The target was a bacterial HTH hxlR-type domain-containing protein.

Target sequence: MNVSITENIGENSKTRSVRRRAGRTGCSVEATLSVIGGVWKPVLLFHLLGGRLRFNALCRLTPNATQRMITLQLRELEADGIVARTVYPEVPPRVEYELTPLGHSLKPVLLSMRSWGADFQASLDESRVAAQPCEGAEPA

Starting antibody Fv, with heavy (HC) and light (LC) chains each numbered sequentially: VH: QVQLVQSGAEVKKPGASVKVSCKAFGYTFTDYYIHWVRQAPGQGLEWVGWIFPLLDAARYAQKFQGRVTMTRDTSISTAYMELSRLRSDDTAVYYCARPLDDSGYPALGYWGQGTMVTVSS VL: DIQMTQSPSSVSASVGDRVTIACQASQSISSYLNWYQQRPGKAPQLLIYKASTLQSGVPSRFSGSGSGTDFTLTINSLQPEDFATYYCQQVYSPPFTFGGGTKLEIK

This is the structural model for those sequences.
Amino acid sequence: MNVSITENIGENSKTRSVRRRAGRTGCSVEATLSVIGGVWKPVLLFHLLGGRLRFNALCRLTPNATQRMITLQLRELEADGIVARTVYPEVPPRVEYELTPLGHSLKPVLLSMRSWGADFQASLDESRVAAQPCEGAEPA
Amino acid sequence: QVQLVQSGAEVKKPGASVKVSCKAFGYTFTDYYIHWVRQAPGQGLEWVGWIFPLLDAARYAQKFQGRVTMTRDTSISTAYMELSRLRSDDTAVYYCARPLDDSGYPALGYWGQGTMVTVSS
Amino acid sequence: DIQMTQSPSSVSASVGDRVTIACQASQSISSYLNWYQQRPGKAPQLLIYKASTLQSGVPSRFSGSGSGTDFTLTINSLQPEDFATYYCQQVYSPPFTFGGGTKLEIK
Repeated sequence: MNVSITENIGENSKTRSVRRRAGRTGCSVEATLSVIGGVWKPVLLFHLLGGRLRFNALCRLTPNATQRMITLQLRELEADGIVARTVYPEVPPRVEYELTPLGHSLKPVLLSMRSWGADFQASLDESRVAAQPCEGAEPA
Repeated sequence: QVQLVQSGAEVKKPGASVKVSCKAFGYTFTDYYIHWVRQAPGQGLEWVGWIFPLLDAARYAQKFQGRVTMTRDTSISTAYMELSRLRSDDTAVYYCARPLDDSGYPALGYWGQGTMVTVSS
Repeated sequence: DIQMTQSPSSVSASVGDRVTIACQASQSISSYLNWYQQRPGKAPQLLIYKASTLQSGVPSRFSGSGSGTDFTLTINSLQPEDFATYYCQQVYSPPFTFGGGTKLEIK
């Protein structure tokens, strides 16, 4: 049984699975997900469109993520050639990240994800407004 | 029609500041970086920096770090470049430019008409 | 910073000639290079991006080649309107530096 999970940590939530980075079926969407798949990777990349950021700034932009999770995902992105990591020899050391040229080529993907997500959330808000509860009346 | 229209020529004394505007037309202003490039009289092109209007985030060439500030006002689709503590070698035409498309490759396909900034005593 | 060295600084040529302009990067920039044409008193105009892709509306007599550190802009069958200054620009890593320019004079 090949329990090595390609991109889905949630499919094996009871164990700490080793992620496999190789595309299994040759599908181009799967190849994209092998690079940017993960709860925080697209969010981190979106903010890096704005330029070079310190590690602490990236953590503050993802307050629901642990620092260990952010570190792991940034190192995976570095290993895939999507971000570049720079350590400045200050006291204390300063670590910064920025997009590589390959990372910048993801811009249209990231903006499309943002646009689709905004439309999706707007659709949910319209549904909730249309389904307002009856006031003071017993439900029919 | 994509168009970038810049503010008019400026004459400044050394030590002053200048703020050049670049108003964008015909596209979604926040989706594209705005680059700033200058050219001293009779000289070549020099990249000053860029701003990503969506995030109000800018990056500058090290030579200008500490003297240049790039900002924008999304309500009027306008980018700004402010250069402080001017000196005579800041005399140049300042251009704003936008990438050709939204691919993330910075091919500067659209240029403003340029703003002459003259720094003299 | 990545330095861009452009040569020659000027060239004099006749209508119909083939002109070659070279641009060298101080480190590999893959194919992240643009070429611009600038006529006197005008803003630069994009000619070529990604080293070899012609911008829409640019005549086919213009071509670009190279990758890594060495790049070439070629103008086949030079025309009178090609009198201008030409700049390369690396867009691999900020600051996005330009070459020093090549002034093309038609004789």

All structures and changes in binding described here came from a model's assessment of each variant and were computed rather than measured.

## Round 1

The binder was changed by HC D102T and HC S103G in CDR-H3. The aspartate had made a backbone hydrogen bond to target K107, while the serine grazed target H104, S105, K107 and P108. What followed for predicted binding was severe impairment, and the starting design remained the parent. The variant could not be placed reliably; altered loop geometry was one possible cause.

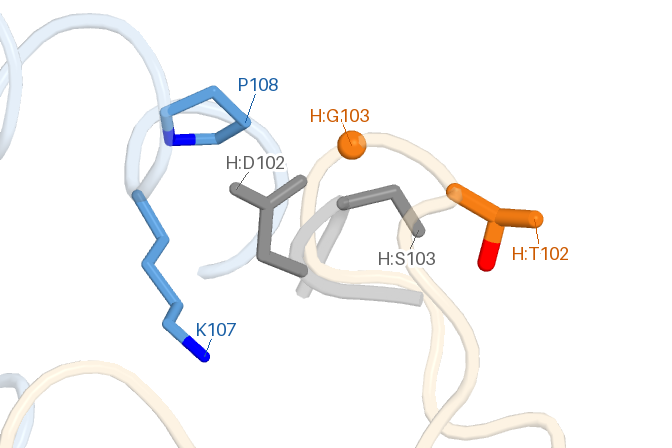
HC D102T and HC S103G near target K107 and P108, with old side chains in gray, new ones in orange and target residues in blue. The close-ups each come from a single predicted structure, whose polar contacts are dashed; only those that persist from model to model count as bonds in the text.

## Round 2

This round combined HC Y33L, HC F52V and HC A57Q. The tyrosine had hydrogen-bonded to the backbone of target L49 and rested against K107. The phenylalanine lay against target L49, G50 and K107, and the alanine against G50. In the computational screen, the combination was predicted to weaken binding greatly. No dependable pose emerged, perhaps because smaller aliphatic side chains could not replace the two rings and the hydroxyl.

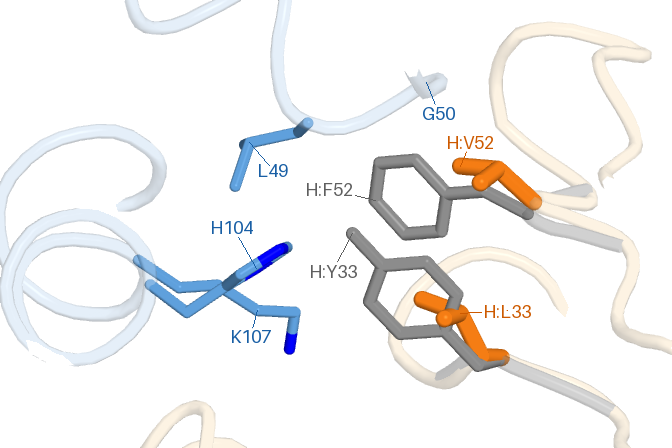
HC Y33L and HC F52V, overlaid on the parent's pose, with target L49, G50, H104 and K107.

## Round 3

HC F52I replaced the same phenylalanine, while HC R59Q replaced an arginine that formed a salt bridge with target E98 but lay near the like-charged target R52. When introduced together, they sharply impaired modelled binding. The complex was too uncertain to inspect, but losing the ring, the salt bridge or both may have outweighed any relief from repulsion.

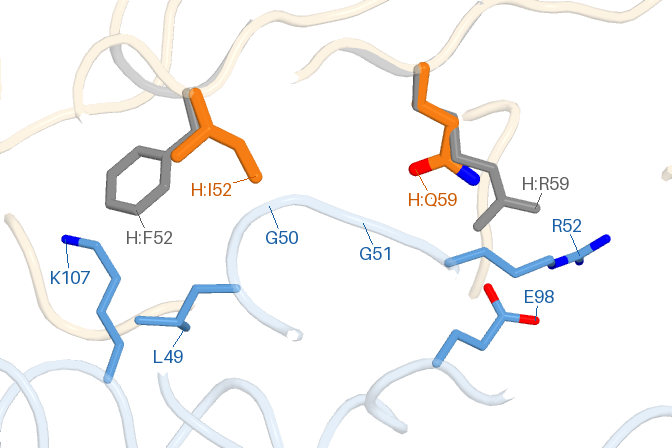
HC F52I and HC R59Q, overlaid on the parent's pose, with target residues including L49, R52, E98 and K107.

## Round 4

The next entry joined HC A57S, at the contact with target G50, to HC D102T and HC S103G, both beside target K107. The computed verdict was a greatly impaired binder with no trustworthy pose. The CDR-H3 pair had done likewise in round 1, so little could be learned about the added serine.

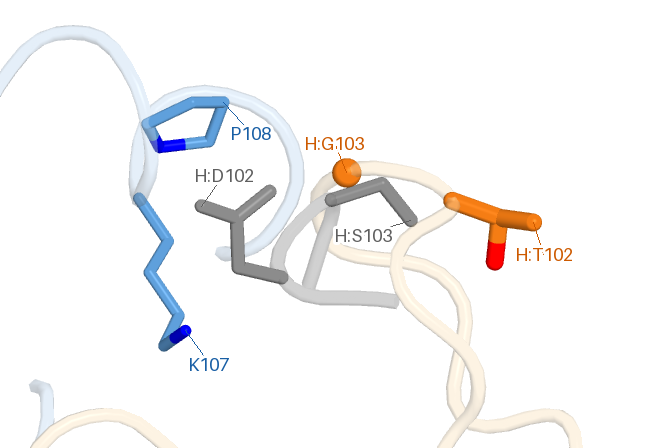
HC D102T and HC S103G, overlaid on the parent's pose, with target K107 and P108.

## Round 5

HC P99D and LC S30G altered two residues that had no persistent contact with the target. The model estimated that the pair boosted binding, and the variant became the parent. Neither new residue engaged the target steadily, and the backbone hydrogen bond from HC D102 to target K107 disappeared. The contacts therefore did not explain the gain, although removing a proline and adding a glycine might have freed the loops to adjust.

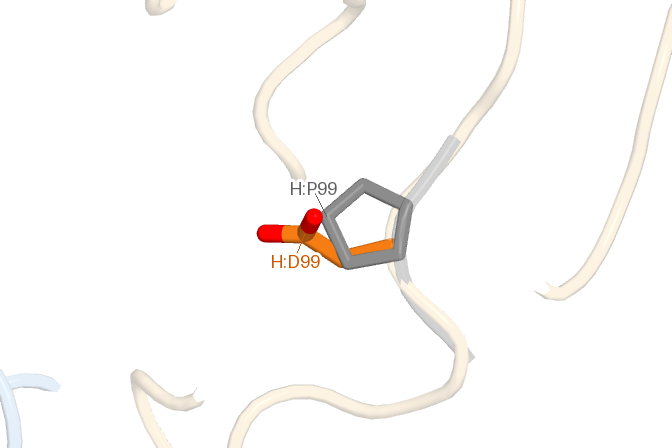
HC P99D, with no target residue near enough to be drawn.

## Round 6

HC Y33L, at the contact with target L49 and K107, was paired with HC L54W, where leucine had rested against target F46 and R114. In predicted binding, the advantage went to the parent by a wide margin. The variant had no reliable placement. Both variants carrying HC Y33L had now fared badly, suggesting a need for the tyrosine, though crowding by tryptophan could also have contributed.

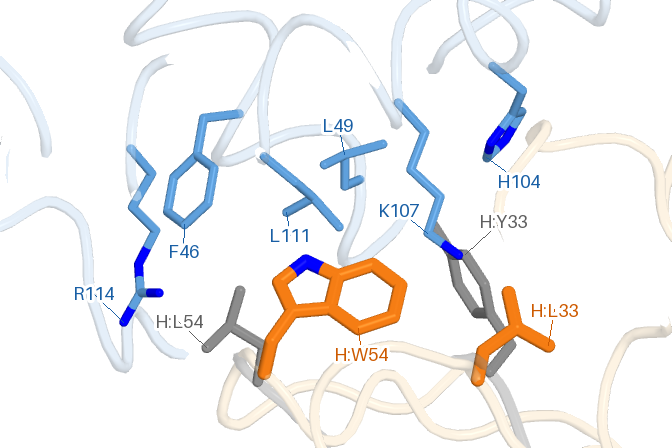
HC Y33L and HC L54W, overlaid on the parent's pose, with target residues including F46, L49, K107 and R114.

## Round 7

The parent was changed by HC D56G, at a position without steady target contact, and HC D102T, where aspartate brushed target K107 and P108. The predicted consequence was impaired binding. Threonine kept the same marginal contacts and glycine gained none, leaving the result unexplained. Removing two negative charges near a site bearing several basic residues may have played a part.

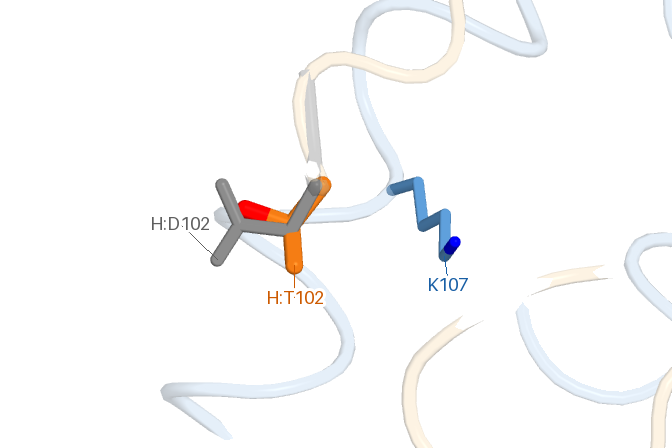
HC D102T beside target K107.

## Round 8

HC A57S returned alongside HC P106F and HC L108M. Of the original residues, only the alanine had consistently touched the target, at G50. The screen predicted stronger binding, and all three mutations were carried forward.

Serine preserved the contact with target G50, the new phenylalanine settled against target H104, and methionine made no lasting contact. HC W50 gained a hydrogen bond to the target G50 backbone, and HC Y33 and HC F52 gained packing against target L49 and G50, respectively, while HC D31 lost a contact with target L111. The added ring and a closer fit around target G50 were plausible contributors, but no mutation was tested alone.

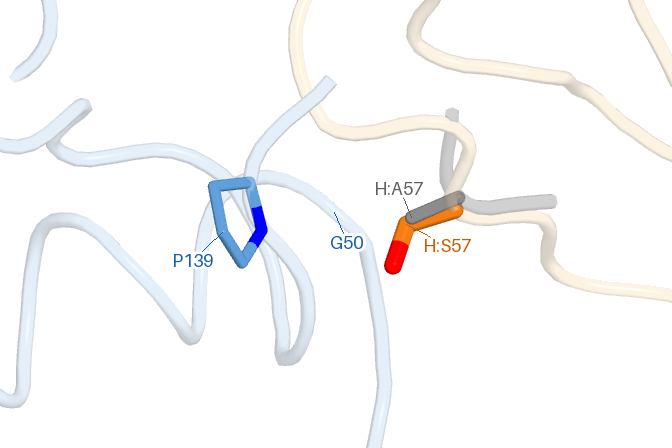
HC A57S with target G50 and P139.

## Round 9

HC G104T replaced a glycine that skimmed target H104 and S105, and LC Y92R replaced a tyrosine lying against target P101. Introduced into the parent, they impaired computed binding. Threonine pressed against target P101 and S105, arginine retained the P101 contact, and HC D31 regained target L111. However, HC Y33 and HC D101 stopped packing against target K107, and HC W50 lost its hydrogen bond. The new contacts apparently came at the expense of more useful ones.

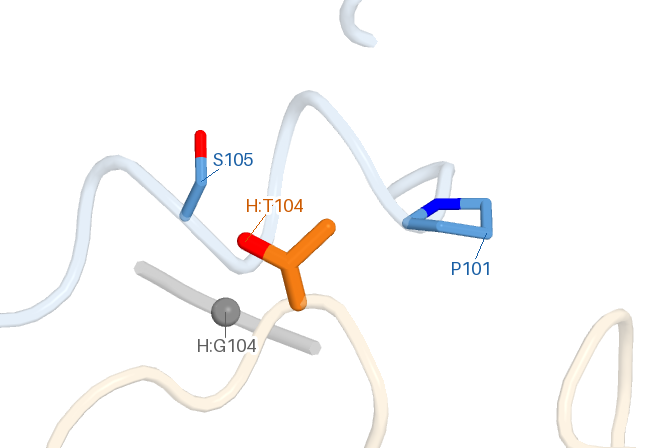
HC G104T with target P101 and S105, the parent overlaid on the variant's pose.

## Round 10

This entry carried HC S103T and HC G104T. Both original residues had lightly touched target H104 and S105, and the serine also reached P108. The model's verdict was an impaired binder.

The threonines met target K107 and S105, respectively, HC Y33 hydrogen-bonded to target H104, and HC D31 reached target L111. Yet target K107 again lost its packing with HC Y33 and HC D101, as well as its salt bridge to the latter. The resemblance to round 9 suggested that a branched side chain at HC position 104 disturbed the fit around this lysine.

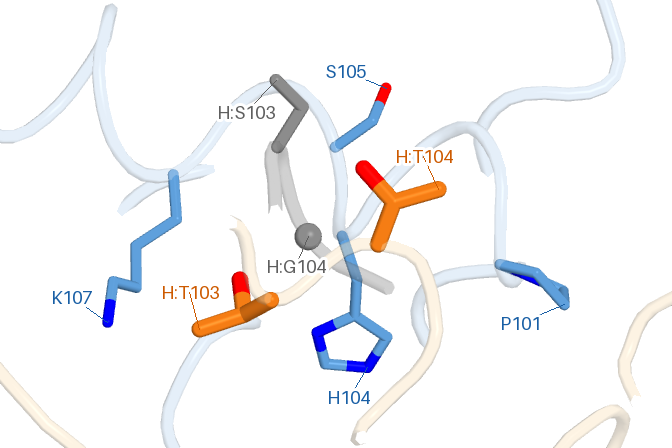
HC S103T and HC G104T with target P101, H104, S105 and K107, the parent overlaid on the variant's pose.

## Round 11

HC D31N neutralized a residue that made a backbone hydrogen bond to target K107, and LC Y32F removed the hydroxyl from a ring resting on target P101. By the model's estimate, binding was boosted, and this variant became the parent.

Asparagine kept the hydrogen bond and added packing against target L111, while phenylalanine stayed on target P101. HC D101 lost its packing and salt bridge with target K107, so these were evidently dispensable here. A neutral amide beside leucine and a less polar ring beside proline may each have suited their hydrophobic neighbors, but the effects could not be separated.

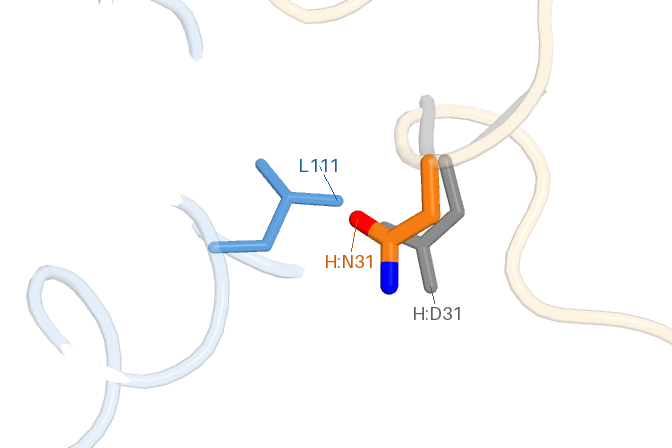
HC D31N beside target L111.

## Round 12

HC F106S and LC F32M replaced the rings lying against target H104 and P101, respectively. The predicted comparison strongly favored the parent, and the model could not position the variant with confidence. A small polar serine and a flexible methionine probably offered poor substitutes for two flat packing surfaces.

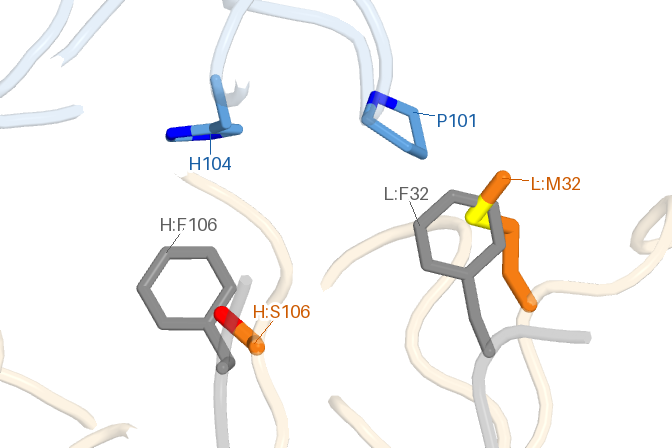
HC F106S and LC F32M with target H104 and P101.

## Round 13

The binder received HC S103R, where serine had grazed target H104, S105 and P108, and LC F32L, at the contact with target P101. What followed was a predicted weakening of binding. The pose shifted, with arginine only brushing target S105 and leucine still on P101. HC D102 gained a salt bridge to target K107 and packing against P108, but HC Y33 lost its contact with that lysine. Either the long cationic side chain or the missing ring could have prompted the rearrangement.

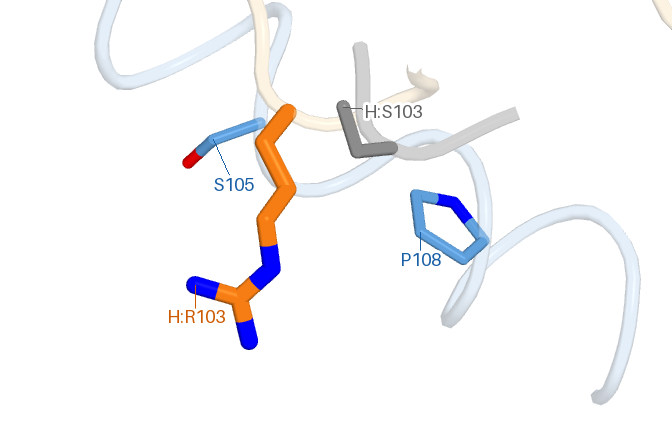
HC S103R with target S105 and P108.

## Round 14

HC W50Y replaced the tryptophan bonded to the target G50 backbone, and HC L55N replaced a leucine nestled against target F46, H47 and L49. In the screen, the pair was predicted to weaken binding greatly. Tyrosine merely skimmed target G50 and G51, without the hydrogen bond, and asparagine made only glancing contact with target F46, H47 and G50. Tyrosine probably could not reproduce the indole's bonding geometry, while an amide seemed ill suited to a largely nonpolar patch.

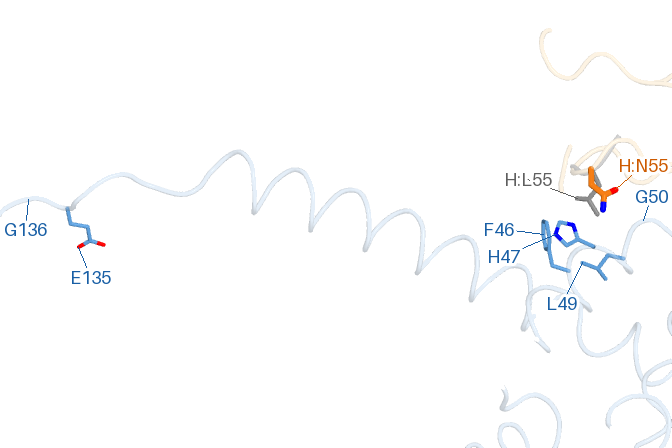
HC L55N with target residues including F46, H47, L49 and G50.

## The final design and the target's preferences

The best design was that of round 11, predicted to bind far better than the starting antibody. It carried HC D31N, HC A57S, HC P99D, HC P106F, HC L108M, LC S30G and LC Y32F.

Final sequence: VH: QVQLVQSGAEVKKPGASVKVSCKAFGYTFTNYYIHWVRQAPGQGLEWVGWIFPLLDSARYAQKFQGRVTMTRDTSISTAYMELSRLRSDDTAVYYCARDLDDSGYFAMGYWGQGTMVTVSS VL: DIQMTQSPSSVSASVGDRVTIACQASQSIGSFLNWYQQRPGKAPQLLIYKASTLQSGVPSRFSGSGSGTDFTLTINSLQPEDFATYYCQQVYSPPFTFGGGTKLEIK

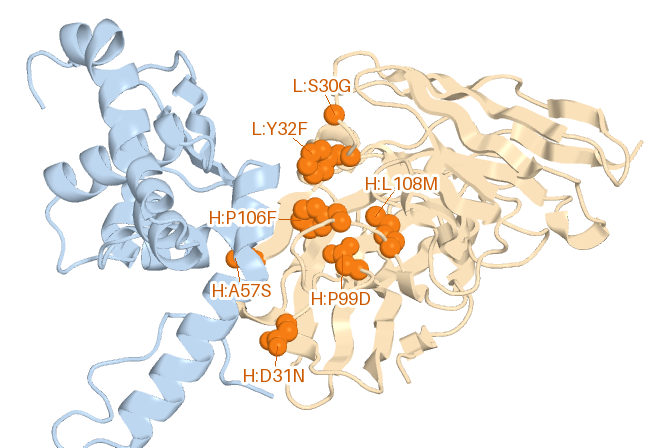
The final complex, with the target in pale blue, the binder in pale orange and side chains that differ from the start as orange spheres.

Because mutations were made in groups, the preferences of individual positions remained inferences. Around target L49, G50 and K107, the predictions favored an aromatic core of HC Y33, HC W50 and HC F52, the first two also hydrogen-bonding to the target backbone. Alongside it, they favored keeping HC L54 and HC L55 against target F46, a small residue at HC position 57, and HC R59 paired with target E98. The preferred design added neutral HC N31 beside target L111 and the ring of HC F106 against target H104, while LC F32 and LC Y92 covered target P101.

The predictions disfavored variants that exchanged these rings for nonaromatic side chains, enlarged HC L54, made HC L55 polar, or altered HC D102, HC S103 or HC G104. Extra contacts from that CDR-H3 segment brought no predicted benefit when HC Y33 lost its packing against target K107.